Side-chain requirements for binding a Streptomyces transcriptional activator domain

An alanine-rich helical surface poses a chemical problem: its methyl groups offer only shallow relief, and a partner must cover them while accommodating the charged residues nearby. The site studied here, on a bacterial transcriptional activator domain-containing protein from an unclassified Streptomyces, set alanines and a tryptophan among arginines and acidic residues. Every structure and binding outcome below was computed rather than measured.

Target sequence: MESAVDLVGSPLHRHEFLLLRAQLHYRQGDLATAEKLCGHAEEGAALLSYRDRVRLETLRGLLDARTGIPDTLQRLRTLATTIRGAGAPDLAAEVWRAAAEGAAAQE

Starting binder sequence: MKKKELKELLKDIIKGLKEDTEDLKKFFKKEFGKGKKSPEEFDKIWEKFEKELKEAFDEFEKDEEAIKKALKLLYLAFDDFFSSLS

This is the structural model for those sequences.
């Protein structure tokens, strides 16, 4: 289904869409737009599901890794450990992928 | 300090993947089956992923100073796997 307009038009889904757009811009290499959208999504993080809040924190970690912010890898490690303890190993795998990418980008 | 941090990250990933392998396989096989693709296709994708993970793990076990290479191999294995599921 390609009708994203209905999702964007609902306040309940606005921040889910911001997160999705930020992720897409990150993958395309448009880090400036990804950073802006990430920040907007963070302003409404309380409206996101647990899994989407994890994904948002993961994206923040990736963006921070690209700018050399310290302790980014430790934050991602801690997040992955917490998620494994909560019984979501699939989500932890997403965080591990991001942590490995971030580690590679910092050098 | 950074090198030690990279080592601990890799150890976390290796340990977690080894412990969670069956749960991860069950989860992703179920999600894959929601698409109109056969379980046999998933098994092939999973076998390739395991092979790539083993390559990353073997690099770490040969030489811990090759930690960045191992992390890169691991990141690429995840990318290949997630792309194959879509």
């Amino acid at each position: 289904m390609e009708s994203a307009v209905d999702l964007v038009g609902s306040p309940l889904h606005r921040h889910e869409f911001l997160l999705l757009r930020a992720q897409l811009h990150y993958r395309q290499g448009d880090l400036a737009t990804a950073e802006k959208l990430c920040g907007h999504a963070e302003e409404g993080a309380a409206l996101l599901s647990y899994r989407d809040r994890v994904r948002l924190e993961t994206l923040r970690g990736l963006l921070d890794a690209r700018t050399g912010i310290p302790d980014t890898l430790q934050r991602l490690r801690t997040l992955a450990t917490t998620i494994r303890g909560a019984g979501a190993p699939d989500l932890a795998a997403e965080v591990w992928r991001a942590a490995a990418e971030g580690a590679a980008a910092q050098e | 300090m950074k090198k030690k941090e990279l080592k601990e990250l890799l150890k976390d990933i290796i340990k977690g993947l080894k412990e969670d392998t069956e749960d991860l396989k069950k989860f992703f096989k179920k999600e894959f089956g929601k698409g109109k693709k056969s379980p046999e296709e998933f098994d092939k994708i999973w076998e390739k992923f395991e092979k790539e993970l083993k390559e990353a793990f073997d690099e770490f076990e040969k030489d811990e100073e090759a930690i960045k290479k191992a992390l890169k191999l691991l990141y690429l294995a995840f990318d290949d796997f997630f792309s194959s599921l879509s």

The 86-residue minibinder engaged the target through its first and third helices. All mutations were in the binder, and each variant was compared with its parent, the best design at that point.

1. Tyr75Trp replaced a third-helix ring that lay against target Ala100 and Glu101. Carrying this mutation, the binder was predicted to bind better, and it became the parent. The indole kept both contacts and reached Ala104, probably covering more of the alanine surface.

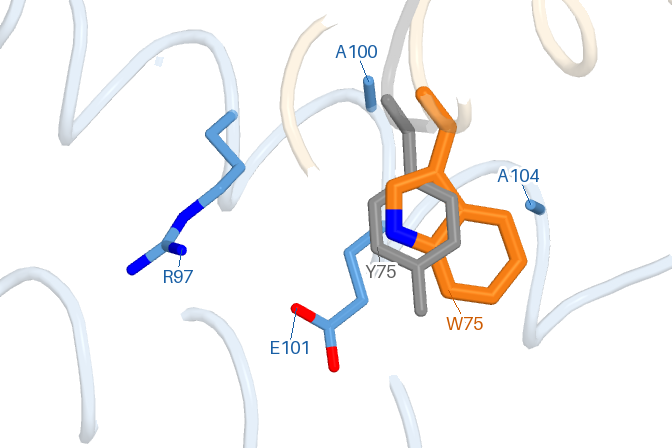
Tyr75Trp beside target Ala100, Glu101 and Ala104, with the old side chain gray, the new one orange and target residues blue. Dashes in these pictures mark polar contacts in a single prediction; the text follows the consensus of the predictions, so the two can differ.

2. Leu24Ile altered a first-helix contact with target Pro89 and Asp90, while Trp75Val removed the new indole from Ala100, Glu101 and Ala104. The variant's predicted affinity rose above the parent's, and both mutations were carried forward. Ile24 exchanged Asp90 for Ala93, plausibly a better nonpolar match, while Val75 retained Ala100 and Glu101. Neither could be credited alone.

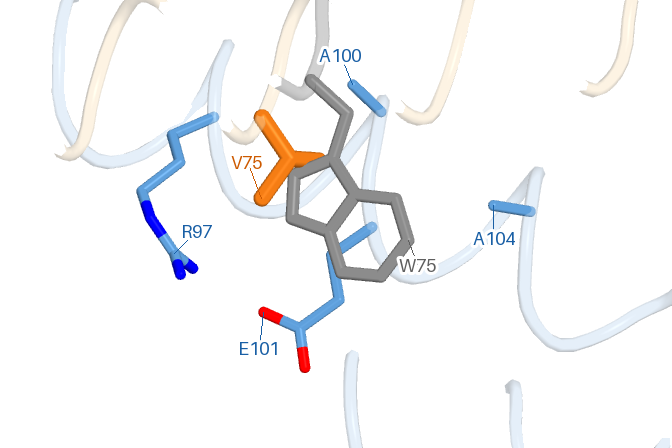
Trp75Val with target Arg97, Ala100, Glu101 and Ala104.

3. Leu17Asn put an amide in place of a first-helix leucine resting on target Trp96. Predicted affinity decreased sharply, and the parent was retained. No reliable bound arrangement emerged, suggesting that this position needed a hydrophobic side chain.

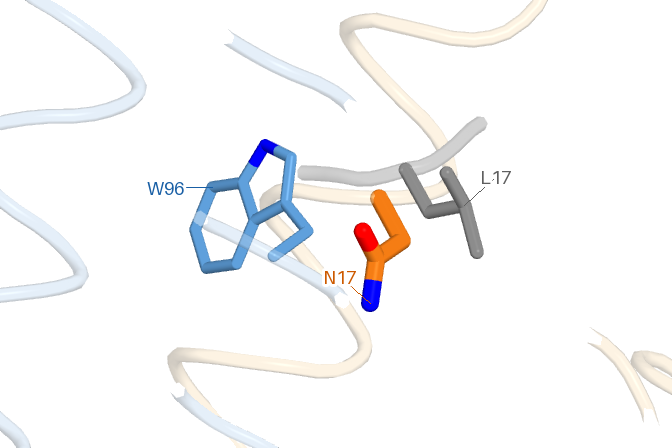
Leu17Asn near target Trp96.

4. Met1Ser shortened the terminal residue touching target Leu73 and Gln106, and Asp12Tyr removed a first-helix salt bridge to Arg77. Predicted binding stayed level, and neither was kept. Ser1 made no lasting contact, whereas Tyr12 lay against Arg77 and hydrogen-bonded to Thr81. These gains may have offset the losses, which included the hydrogen bonds of binder Gly16 and Asp20.

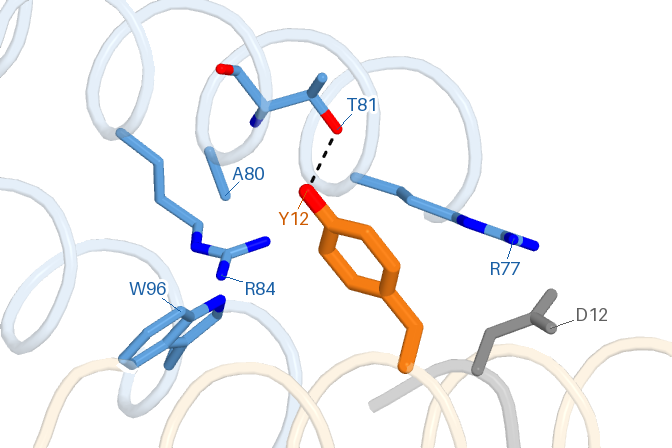
Asp12Tyr with target Arg77, Thr81 and Arg84.

5. Lys68Tyr and Lys72Val replaced two third-helix lysines, the first paired with target Glu107 and the second only grazing Ala104. Together they were expected to lower affinity greatly, and were discarded. Tyr68 met Ala104 and Glu107 without the salt bridge, and Val72 had no stable partner. These modest contact changes did not explain so large a decline.

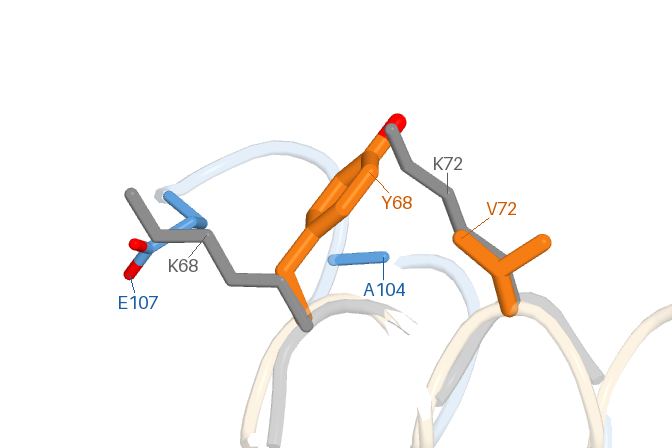
Lys68Tyr and Lys72Val near target Ala104 and Glu107.

6. Asp20Lys reversed a first-helix charge that paired with target Arg84 and accepted a hydrogen bond from Trp96; Leu74Tyr enlarged a third-helix contact with Ala100. Carrying both, the binder was predicted to be severely impaired, and the parent stood. The complex could not be modelled with confidence. Repulsion from Arg84 or crowding by the tyrosine could each have contributed.

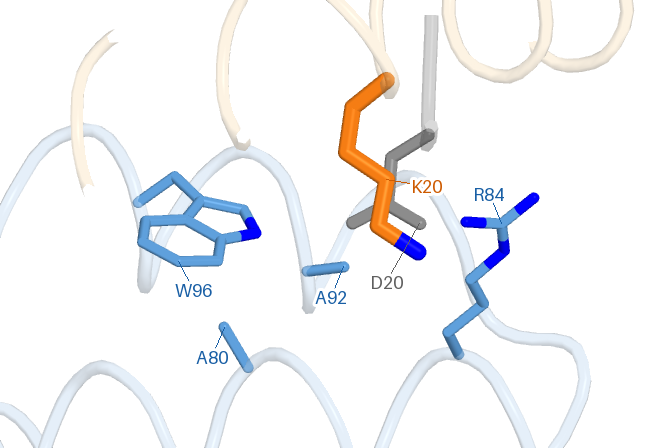
Asp20Lys with target Ala80, Arg84, Ala92 and Trp96.

7. Asp12Asn neutralized the partner of target Arg77, and Leu71Val shortened a third-helix residue spanning Ala100, Ala103 and Ala104. The variant's affinity probably stayed level with the parent's, and it was set aside. Asn12 still touched Arg77, while Val71 lost Ala100. New contacts from binder Leu6 to Glu107 and Ile13 to Arg77 may have compensated.

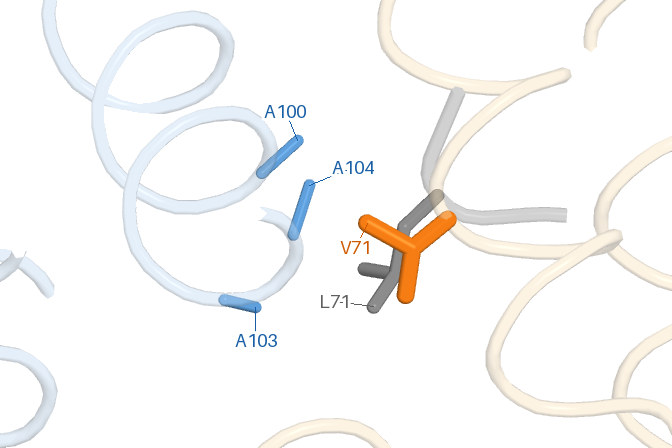
Leu71Val against target Ala100, Ala103 and Ala104.

8. Lys68Leu removed the salt bridge to target Glu107, this time leaving binder Lys72 intact. Predicted affinity was maintained, and the parent was unchanged. Leu68 rested against Ala104 and Glu107, so the ion pair appeared replaceable. Its loss alone was therefore unlikely to explain variant 5.

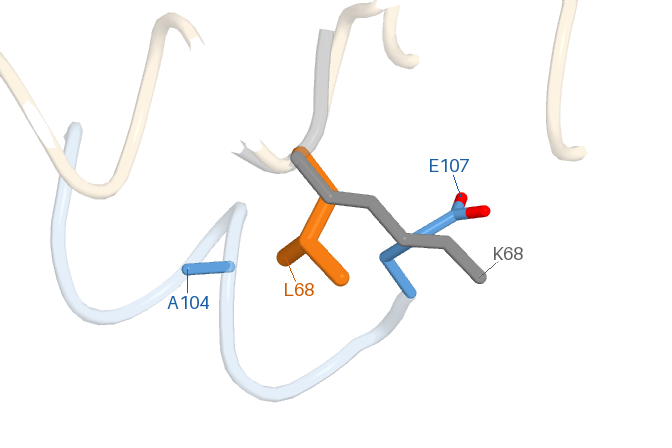
Lys68Leu with target Ala104 and Glu107.

9. Asp12Glu lengthened the acid facing target Arg77, and Val75Thr introduced a hydroxyl over Ala100 and Glu101. Modelled binding held steady, and the pair was not adopted. Glu12 preserved the salt bridge, while Thr75 only brushed Ala100, Glu101 and Ala104. Threonine's resemblance in shape to valine may have made the looser fit tolerable.

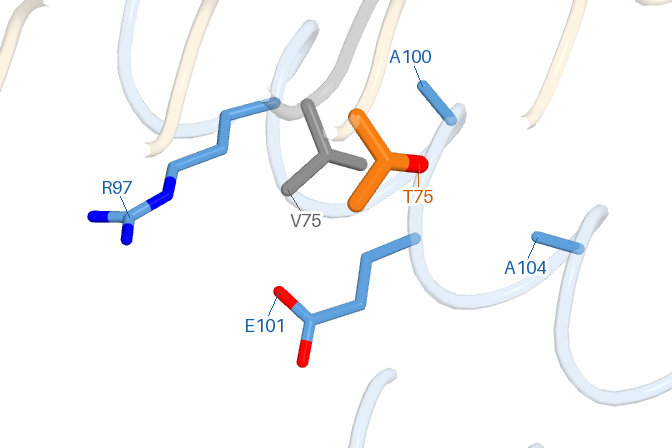
Val75Thr with target Ala100, Glu101 and Ala104.

10. Leu17Lys placed a charge where leucine had met target Trp96. It was expected to lower affinity drastically and was rejected. As with asparagine, no dependable complex was obtained. Lysine's methylene chain apparently could not substitute for leucine, perhaps because its ammonium group was costly to bury.

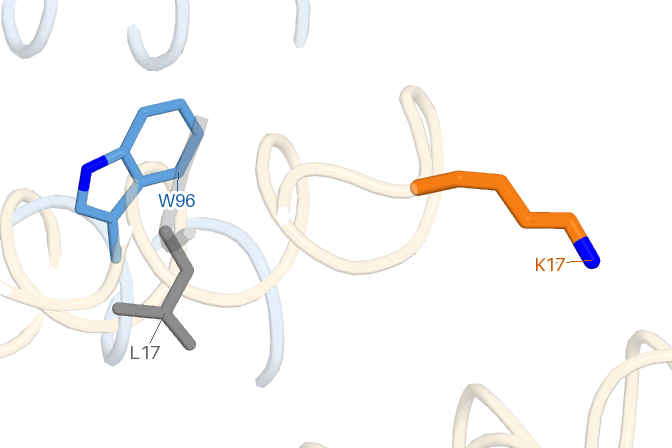
Leu17Lys near target Trp96, with the variant superimposed on the parent's pose.

11. Gly16Gln added a side chain to a first-helix residue whose backbone hydrogen-bonded to target Arg84. With it, the binder was predicted to bind far less well, and glycine was retained. Gln16 hydrogen-bonded to Thr81 and touched Trp96, but the Arg84 bond disappeared, as did the contact of binder Phe82 with Glu94. The added bulk probably disturbed the close approach of the helices.

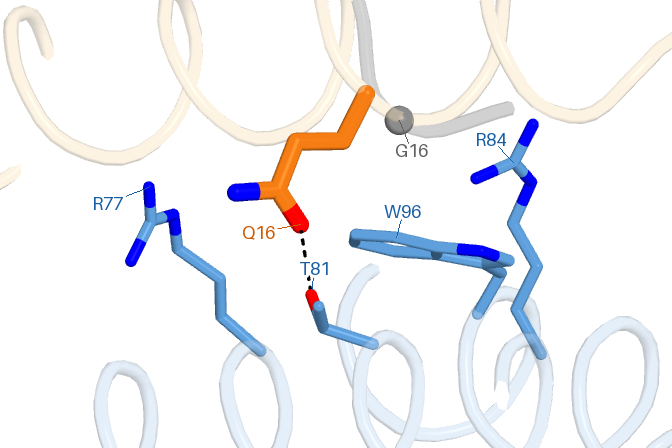
Gly16Gln among target Arg77, Thr81, Arg84 and Trp96.

12. Asp12Glu again extended the partner of target Arg77, now alongside Phe27Tyr, which modified a first-helix ring lying on Pro89 and Asp90. The variant's affinity probably exceeded the parent's, and it became the new parent. Glu12 kept its salt bridge, and Tyr27 added a hydrogen bond to Asp90 while preserving the ring contacts. That bond was a plausible source of the gain, although neither mutation was tested alone.

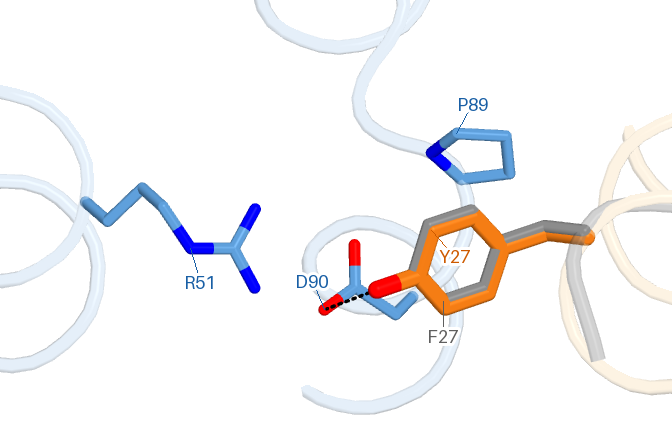
Phe27Tyr with target Arg51, Pro89 and Asp90.

13. Val75Lys introduced a cation where valine touched target Ala100 and Glu101. Predicted affinity decreased, and valine was kept. Lys75 lay against Glu101 without forming a salt bridge and lost Ala100, while binder Phe78 lost Ala93. Nonpolar coverage seemed to have been surrendered with no electrostatic return.

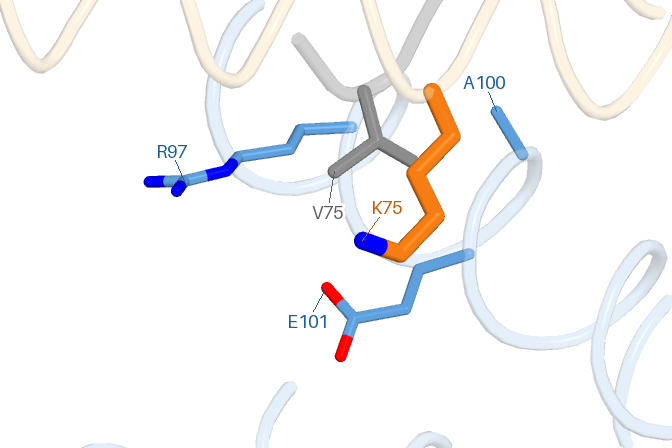
Val75Lys with target Arg97, Ala100 and Glu101.

14. Asp79Glu lengthened the third-helix acid paired with target Arg97. Computed binding stayed level, and the mutation was not retained. Glu79 made only glancing contact with the arginine, suggesting that this salt bridge contributed little, as is common for ion pairs exposed to water.

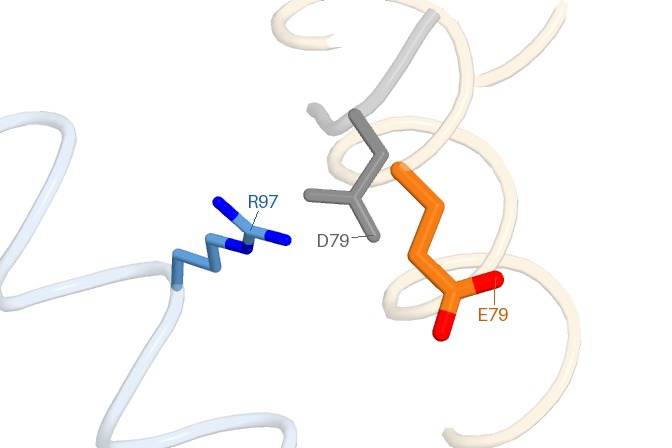
Asp79Glu beside target Arg97.

15. Leu17Gly deleted a side chain that, in this parent, only lightly touched target Trp96. The mutation was expected to lower affinity substantially and was discarded. Gly17 remained marginally in contact, and binder Tyr27 lost its hydrogen bond to Asp90. Since leucine's direct contact had been slight, it may also have supported the binder's own helix and core, which glycine would do poorly.

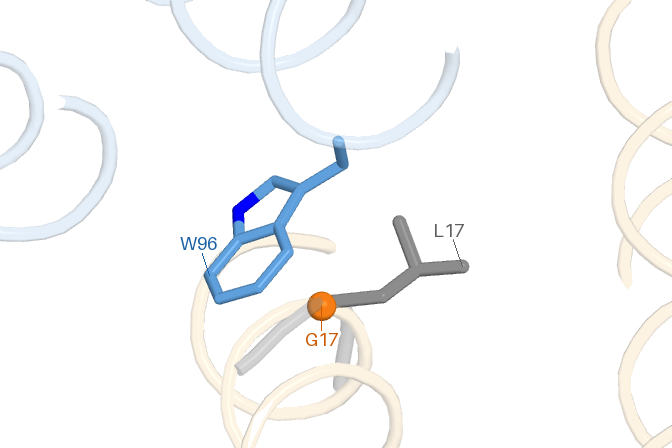
Leu17Gly near target Trp96.

16. Asp20Glu extended the carboxylate linking target Arg84 and Trp96. Carrying it, the binder was predicted to be impaired, and aspartate was retained. Glu20 kept the salt bridge but lost the hydrogen bond to Trp96, and the backbone bond from binder Gly16 to Arg84 also vanished. Chain length thus appeared to matter even with the charge conserved.

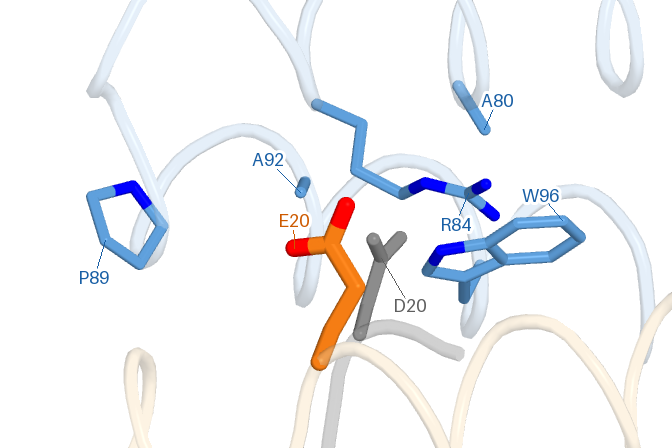
Asp20Glu with target Arg84, Pro89 and Trp96.

17. Leu71Phe placed an aromatic ring where leucine spanned target Ala100, Ala103 and Ala104. The variant's predicted affinity rose above the parent's, and the mutation was adopted. Phe71 covered the same alanines, probably more fully with its flat face. Binder Ile13, Asp20 and Lys68 also gained packing contacts with Arg77, Trp96 and Ala104, respectively.

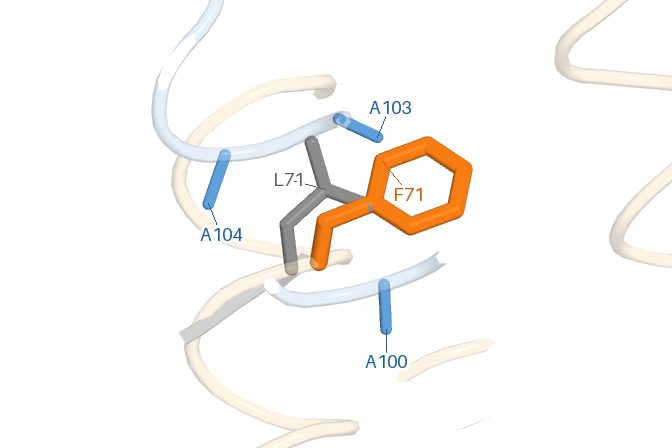
Leu71Phe against target Ala100, Ala103 and Ala104.

Variant 17 was the best design overall. It differed from the start by Asp12Glu, Leu24Ile, Phe27Tyr, Leu71Phe and Tyr75Val, had a confidently modelled interface, and was predicted to bind far better.

Final binder sequence: MKKKELKELLKEIIKGLKEDTEDIKKYFKKEFGKGKKSPEEFDKIWEKFEKELKEAFDEFEKDEEAIKKAFKLLVLAFDDFFSSLS

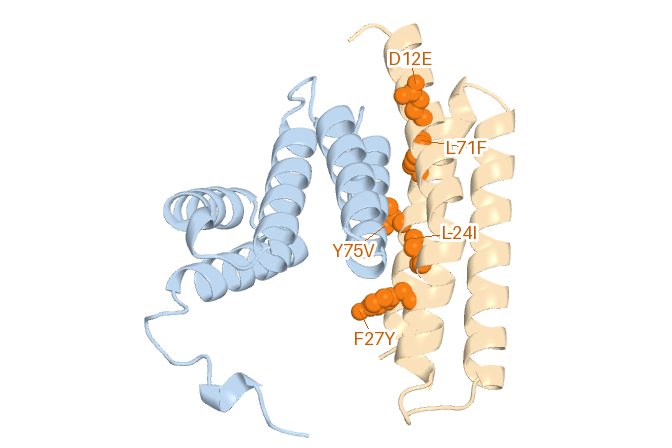
The final complex, with the target pale blue, the binder pale orange and side chains differing from the start as orange spheres.

The predictions favored a closely fitted first helix around target Arg84 and Trp96, with glycine at binder position 16, leucine at 17 and the short carboxylate of aspartate at 20. Further along, the best design paired Ile24 with target Pro89 and Ala93, and Tyr27 with Asp90. On the third helix, the predictions favored nonpolar coverage of the target's alanines by phenylalanine at 71 and an uncharged residue, here valine, at 75. Binder Phe78 and Phe82 covered the region from target Ala93 to Arg97 but were never varied. The salt bridges from positions 12, 68 and 79 appeared more negotiable. The changes to avoid, on these predictions, were added bulk at 16, polar residues or glycine at 17, a longer acid at 20 and lysine at 75, together with the pairs Asp20Lys with Leu74Tyr and Lys68Tyr with Lys72Val.